# Designing a minibinder for a Clostridium DUF960 protein

How can a binder cover exposed hydrocarbon when charged groups lie right beside it? This site on a DUF960 domain-containing protein from Clostridium mixes nonpolar side chains with carboxylates, which are costly to strip of water.

Target sequence: MVSRQVNEIVPVEIQILMWNMIDELKLKIELDYLQIFRLKKKEDKVIIEHEQEVPPYKEQYELHEDNISIEHDIKIYVIDSIDYSTMILSSEY

Starting binder, 65 residues: QRRYNVNYSKSPRERLADLRAFTKKNGLGLLSIVVRAVDASKFSDAELERNLEMMVAVANMRLAQ

The predicted pose of the binder on its target:
Amino acid sequence: MVSRQVNEIVPVEIQILMWNMIDELKLKIELDYLQIFRLKKKEDKVIIEHEQEVPPYKEQYELHEDNISIEHDIKIYVIDSIDYSTMILSSEY
Amino acid sequence: QRRYNVNYSKSPRERLADLRAFTKKNGLGLLSIVVRAVDASKFSDAELERNLEMMVAVANMRLAQ
């Protein structure tokens, strides 16, 4: 599930990538209930940082595309509930 | 054409390759990057099927713009 605010400011392609980054991490280590993403807008790229606290994990992916429609840095939480996961802005927590 | 036509007689892995080629050829830059980032070796065919459904829907959304 994705919040309305995330849908309004994060391109759906990037949302798909974030879900896939979680799915890839699940194959390597135990997932924390909280996944943290930081989308960082740079002049010619967007950096997507993905991290969790326990077990510790932090990696990044660089998107080199000049028409990415994010206007500022965005912090996103993906929160695991028993029946589903929810993607929200950190400010919505 | 304002939509991407899926050949369901192909396997999910073949359809991923077709989508990668299509998004590159048709200037769907961000989607092309994301489709290429999917590591098909990490997913079952069923998991890949779900990812393809999402990515094809996005392709059609962008083509309609």

Every binding verdict here is computed from predicted structures, and nothing is measured. Each variant mutates the baseline, the best binder so far, and is compared with it.

## The binder's loop

Problem: Loop residue Val38 grazes target Asn20. Evaluate Val38→Ile: better predicted binder, worse, or equivalent?

Solution: A better predicted binder, and the new baseline. Isoleucine also only grazes Asn20, while binder Phe43 gains contact with target Glu24. These small changes do not clearly explain the gain.

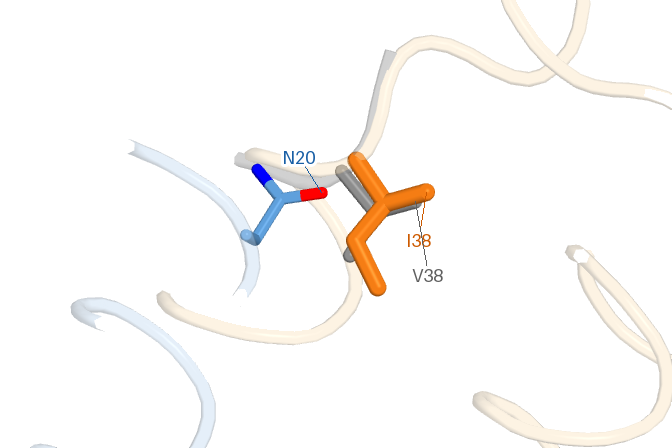
Val38→Ile beside target Asn20, with the old side chain gray, the new one orange and the target blue. Here and below, any dashes link polar atoms that lie close in one sampled model; the text counts only contacts that most of the models share.

Problem: In the loop, Lys42 forms a salt bridge with target Glu24 and touches Leu27, while Phe43 rests against target Asp23 and Glu24. Does Lys42→Leu + Phe43→His make the association less stable?

Solution: No, the predicted association becomes far more stable, and both mutations are kept. Leu42 contacts target Glu24 and Leu27, His43 hydrogen-bonds to target Asn20 and Glu24, and binder Asp39 gains a backbone hydrogen bond to Glu24. Nonpolar packing and hydrogen bonding may both help, but neither mutation can be credited alone.

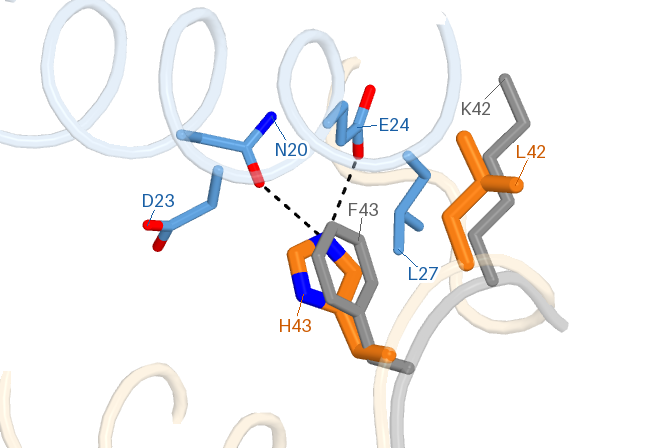
Lys42→Leu + Phe43→His with target Asn20, Asp23, Glu24 and Leu27.

## The helices around target Glu13

Problem: Leu31, in binder helix 2, lies against target Glu13. Does Leu31→Ser weaken binding?

Solution: Yes, predicted binding weakens greatly. The binder has no reliable placement on the target. Serine is probably too small and polar to replace leucine's packing.

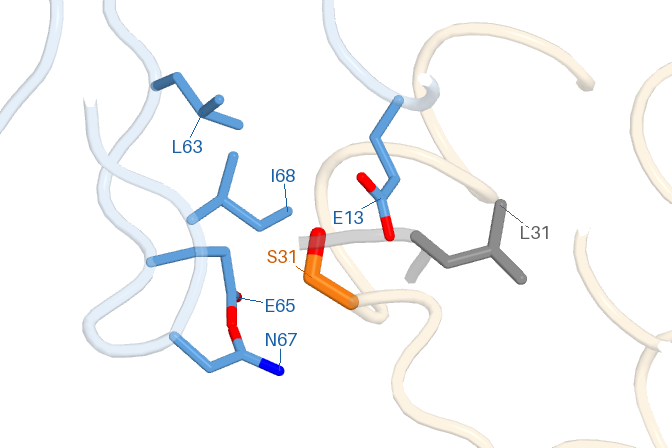
Leu31→Ser with target Glu13, Leu63, Glu65, Asn67 and Ile68.

Problem: In binder helix 3, Glu47 just reaches target Lys26, and Val58 sits against target Val12 and Glu13. What happens to binding in the Glu47→Leu + Val58→Leu variant?

Solution: It is predicted to go down. Leu47 skims target Asp23 and Leu58 keeps valine's partners. The binder's loop gains some contacts but loses Leu42's packing and the Asp39 hydrogen bond. A shifted loop may be the cost, and either mutation could be responsible.

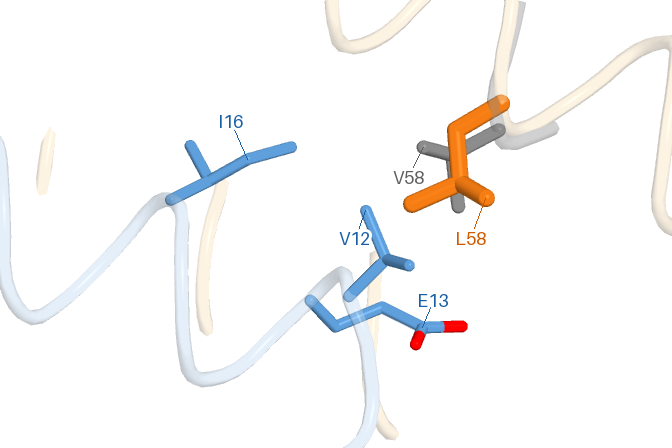
Val58→Leu with target Val12, Glu13 and Ile16.

Problem: Arg62, in binder helix 3, forms a salt bridge with target Glu13. Evaluate Arg62→Pro: better binder, worse, or equivalent?

Solution: A far worse predicted binder, with no dependable bound arrangement. Proline removes the positive charge and lacks the backbone NH that a helix uses, so both effects may contribute.

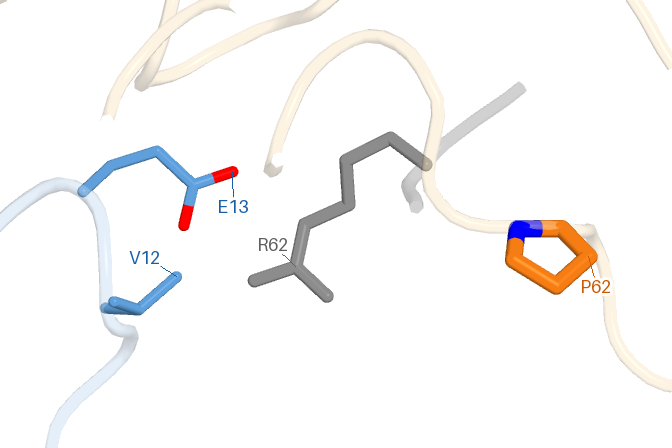
Arg62→Pro laid onto the baseline pose, near target Val12 and Glu13.

## The loop and the target's strand

Problem: Loop residue His43 hydrogen-bonds to target Asn20 and Glu24. Does His43→Tyr make the association less stable?

Solution: Yes, the modelled association becomes less stable. Tyrosine bonds to target Asn20 and Asp23, leaving Glu24, which also loses its bond to binder Asp39. The smaller histidine seems to fit this polar patch better.

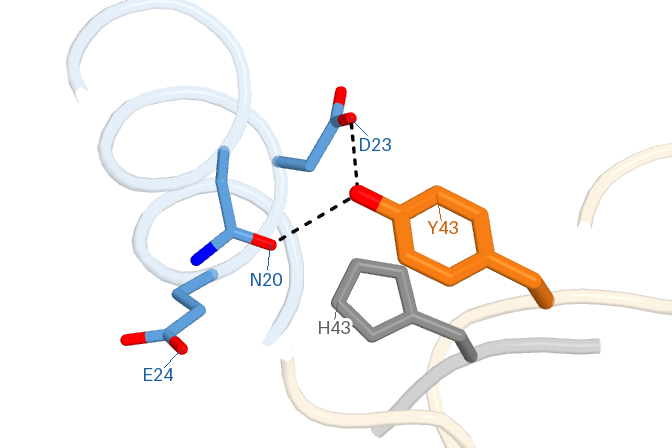
His43→Tyr with target Asn20, Asp23 and Glu24.

Problem: Ile33, in binder helix 2, touches target Glu65. Does Ile33→Phe weaken binding?

Solution: No, predicted binding looks about the same, and the baseline keeps isoleucine. The ring meets target Leu17 and the strand residues Tyr61 and Leu63. Trading Glu65 for these nonpolar partners brings no evident advantage.

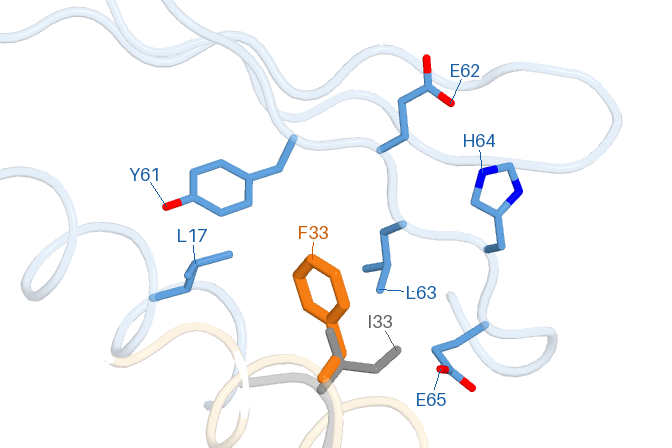
Ile33→Phe with target Leu17 and Tyr61 through Glu65.

Problem: Loop residue Leu42 leans on target Glu24 and Leu27. What happens to binding in the Leu42→Arg variant?

Solution: It is expected to fall. Arginine keeps the Leu27 contact but forms no salt bridge, and target Glu24 loses its hydrogen bonds to binder Asp39 and His43. A compact nonpolar side chain may seat the loop better, despite the nearby negative charge.

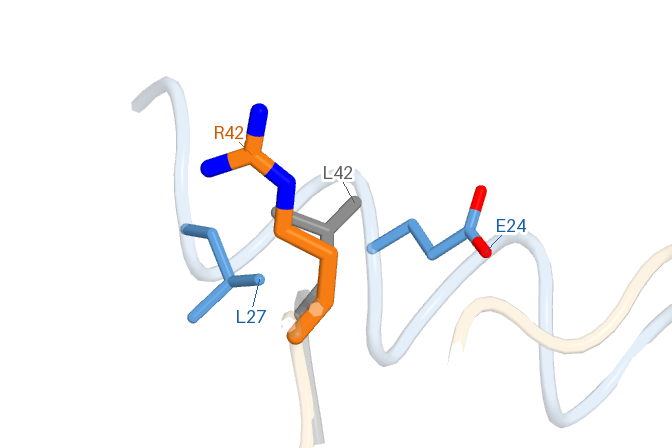
Leu42→Arg with target Glu24 and Leu27.

## The middle of the target helix

Problem: Asn51, in binder helix 3, makes only faint contact with target Asn20. Evaluate Asn51→Tyr: better binder, worse, or equivalent?

Solution: A better predicted binder, so Tyr51 joins the baseline. It packs against target Ile16 and Asn20 and hydrogen-bonds to Asp23 and the backbone of Trp19 and Asn20. Binder Ile38 and Met54 also gain contacts. The ring's reach and its hydroxyl apparently outweigh the loss of the loop's hydrogen bonds to target Glu24.

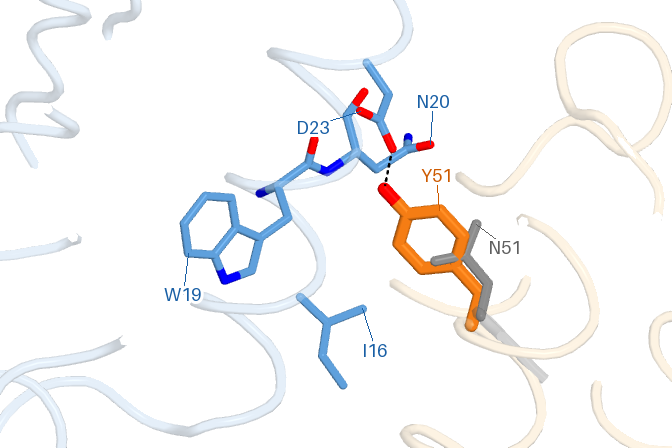
Asn51→Tyr with target Ile16, Trp19, Asn20 and Asp23.

Problem: Val34, in binder helix 2, nestles among target Glu13, Ile16 and Leu17. Does Val34→His make the association less stable?

Solution: Yes, the computed association is far less stable, and the binder's position becomes uncertain. Histidine is probably too bulky, and perhaps too polar, for this spot.

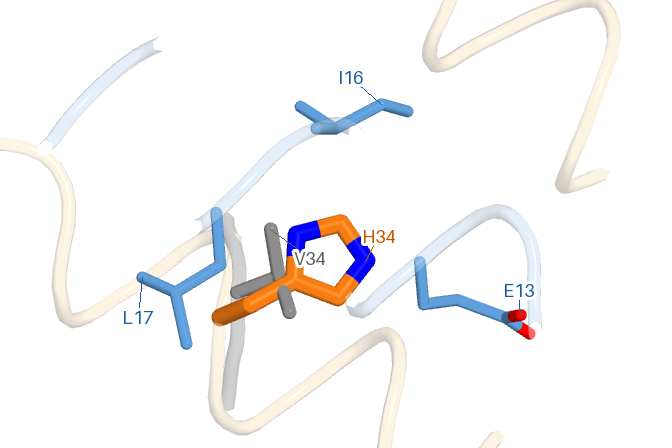
Val34→His laid onto the baseline pose, with target Glu13, Ile16 and Leu17.

Problem: Ala37, in binder helix 2, lightly brushes target Leu17, Asn20, Glu24 and Tyr61. Does Ala37→Pro weaken binding?

Solution: Yes, predicted binding drops sharply, and no trustworthy complex emerges. With so little direct contact to lose, the likely cause is distortion of the helix leading into the loop.

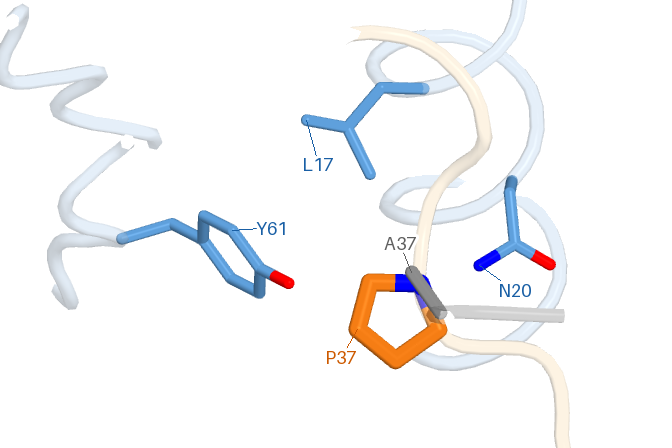
Ala37→Pro laid onto the baseline pose, with target Leu17, Asn20 and Tyr61.

Problem: Binder Tyr51 spans target Ile16, Trp19, Asn20 and Asp23. What happens to binding in the Tyr51→Ser variant?

Solution: It is predicted to go down. Serine makes no lasting target contact, although the loop regains its hydrogen bonds to target Glu24. A hydroxyl seems of little use here without the ring's reach.

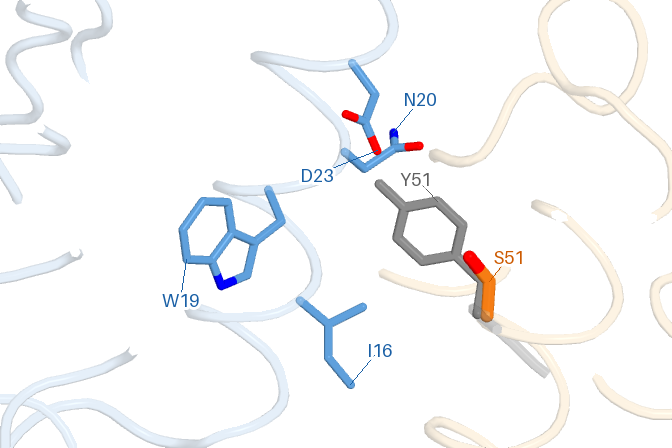
Tyr51→Ser with target Ile16, Trp19, Asn20 and Asp23.

## Helices 2 and 3 across the site

Problem: Binder Val34 contacts target Glu13, Ile16 and Leu17, and binder Arg62 pairs with that same glutamate. Evaluate Val34→Trp + Arg62→Asn: better binder, worse, or equivalent?

Solution: A far worse predicted binder that cannot be placed with confidence. Crowding by tryptophan and loss of arginine's charge are both plausible causes, which this variant cannot separate.

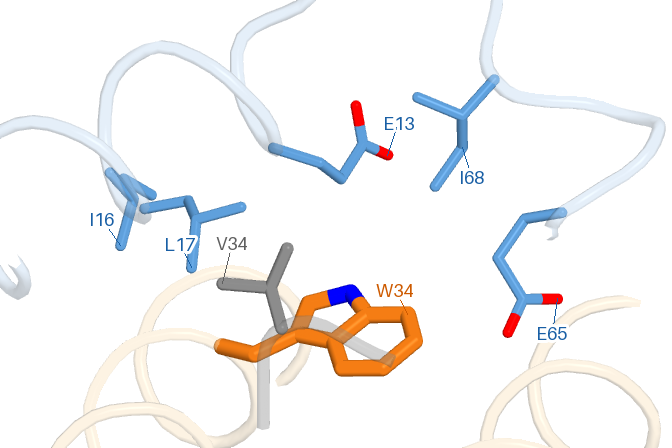
Val34→Trp with target Glu13, Ile16, Leu17, Glu65 and Ile68.

Problem: Binder Ile33 rests on Glu65 in a target loop. Does Ile33→Leu make the association less stable?

Solution: No, predicted stability is about the same, and isoleucine stays. Leucine touches target Leu63 and Glu65, while binder Tyr51 loses its bond to the backbone of target Trp19. Position 33 appears to tolerate several nonpolar shapes.

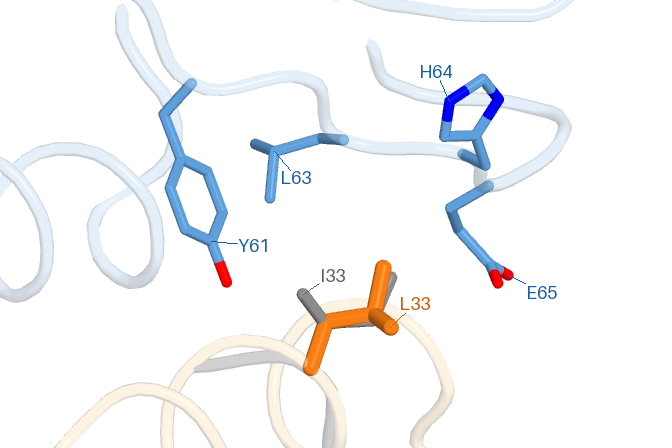
Ile33→Leu with target Tyr61, Leu63, His64 and Glu65.

Problem: Leu30, in binder helix 2, fits against target Glu13, Ile14 and Ile68. Does Leu30→Lys weaken binding?

Solution: Yes, modelled binding is much weaker. Lysine touches target Glu13, Asn67 and Ile68 but leaves Ile14 and forms no salt bridge. Binder Leu31, Met55 and Val58 also lose contacts, suggesting that a charge on this largely nonpolar patch unsettles both helices.

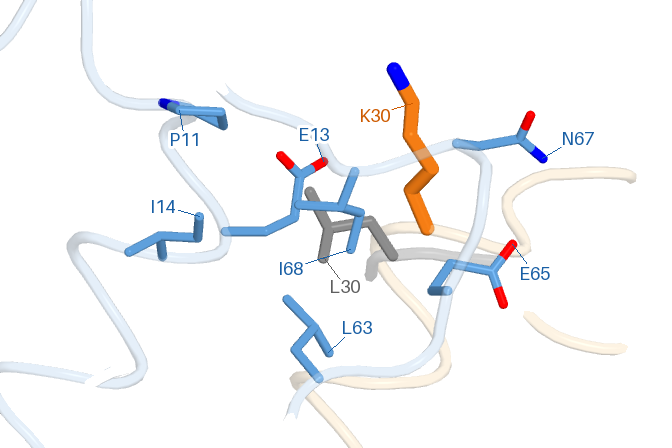
Leu30→Lys with target residues including Glu13, Ile14, Asn67 and Ile68.

Problem: Binder Tyr51 covers target Ile16 and Asn20 and hydrogen-bonds to Asp23 and the target backbone. What happens to binding in the Tyr51→Arg variant?

Solution: It is expected to decline. Arginine still contacts Ile16 and Asn20 and forms a salt bridge with Asp23, but lacks tyrosine's bonds to the backbone. A flexible charged chain apparently cannot match the rigid ring and its hydroxyl.

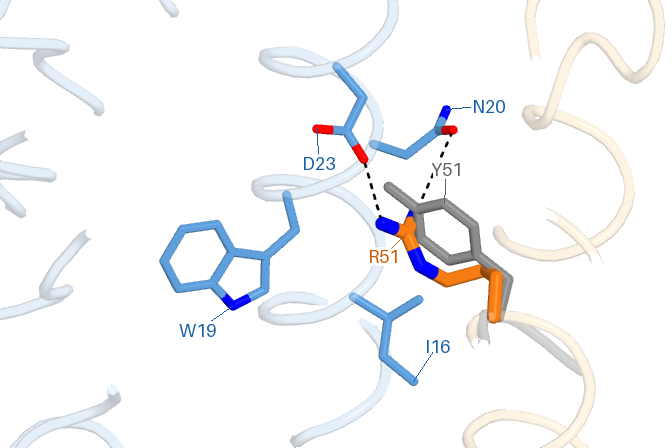
Tyr51→Arg with target Ile16, Trp19, Asn20 and Asp23.

Problem: Binder Leu31 packs alongside target Glu13. Evaluate Leu31→His: better binder, worse, or equivalent?

Solution: A far worse predicted binder, with no well-defined bound position. Serine and histidine differ in size yet both fare badly, which suggests a need for leucine's nonpolar character or shape.

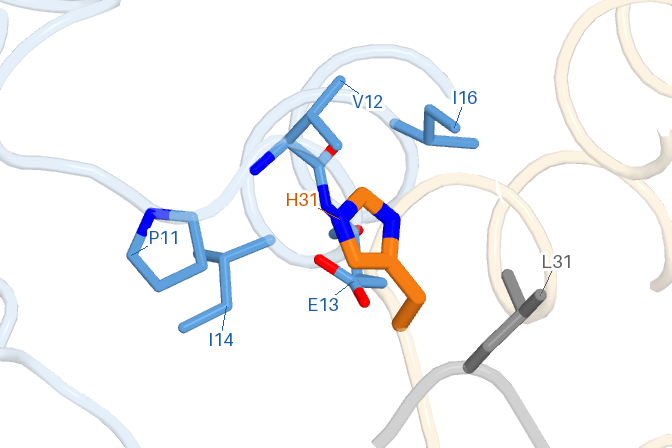
Leu31→His laid onto the baseline pose, with target Pro11, Val12, Glu13, Ile14 and Ile16.

## The whole interface

The best design carries Val38→Ile + Lys42→Leu + Phe43→His + Asn51→Tyr. Its interface is confidently modelled, and it is predicted to bind far better than the starting design.

Final sequence: QRRYNVNYSKSPRERLADLRAFTKKNGLGLLSIVVRAIDASLHSDAELERYLEMMVAVANMRLAQ

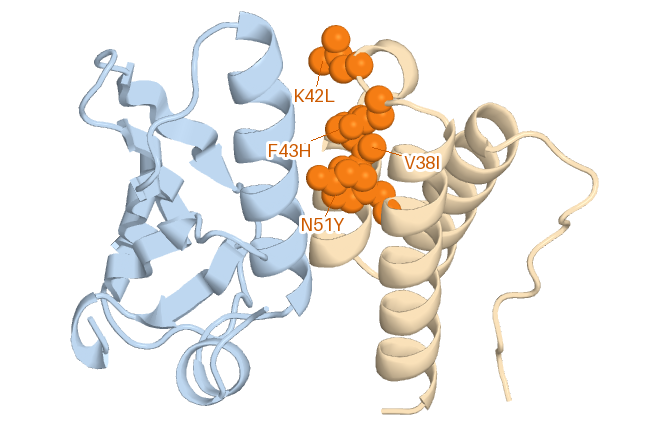
The final complex, with the target pale blue, the binder pale orange and the mutated side chains as orange spheres.

On binder helix 2, the predictions favor aliphatic side chains: Leu30 against target Ile14 and Ile68, Leu31 beside target Glu13, and a compact Val34 against target Ile16 and Leu17. Position 33 accepts isoleucine, leucine or phenylalanine. In the loop, they favor Ile38, a nonpolar Leu42 against target Leu27, and His43 hydrogen-bonding to target Asn20.

On helix 3, they favor Tyr51, which combines packing with hydrogen bonds. The best design also retains Met54, Met55 and Val58 over target Ile16 and Val12, and Arg62 paired with target Glu13.

The predictions argue against proline at binder positions 37 and 62, polar residues at 31, bulky rings at 34, tyrosine at 43 and short side chains at 51. Acidic as this site is, they also disfavor the positive charges tried at 30, 42 and 51, where well-fitted neutral side chains do better.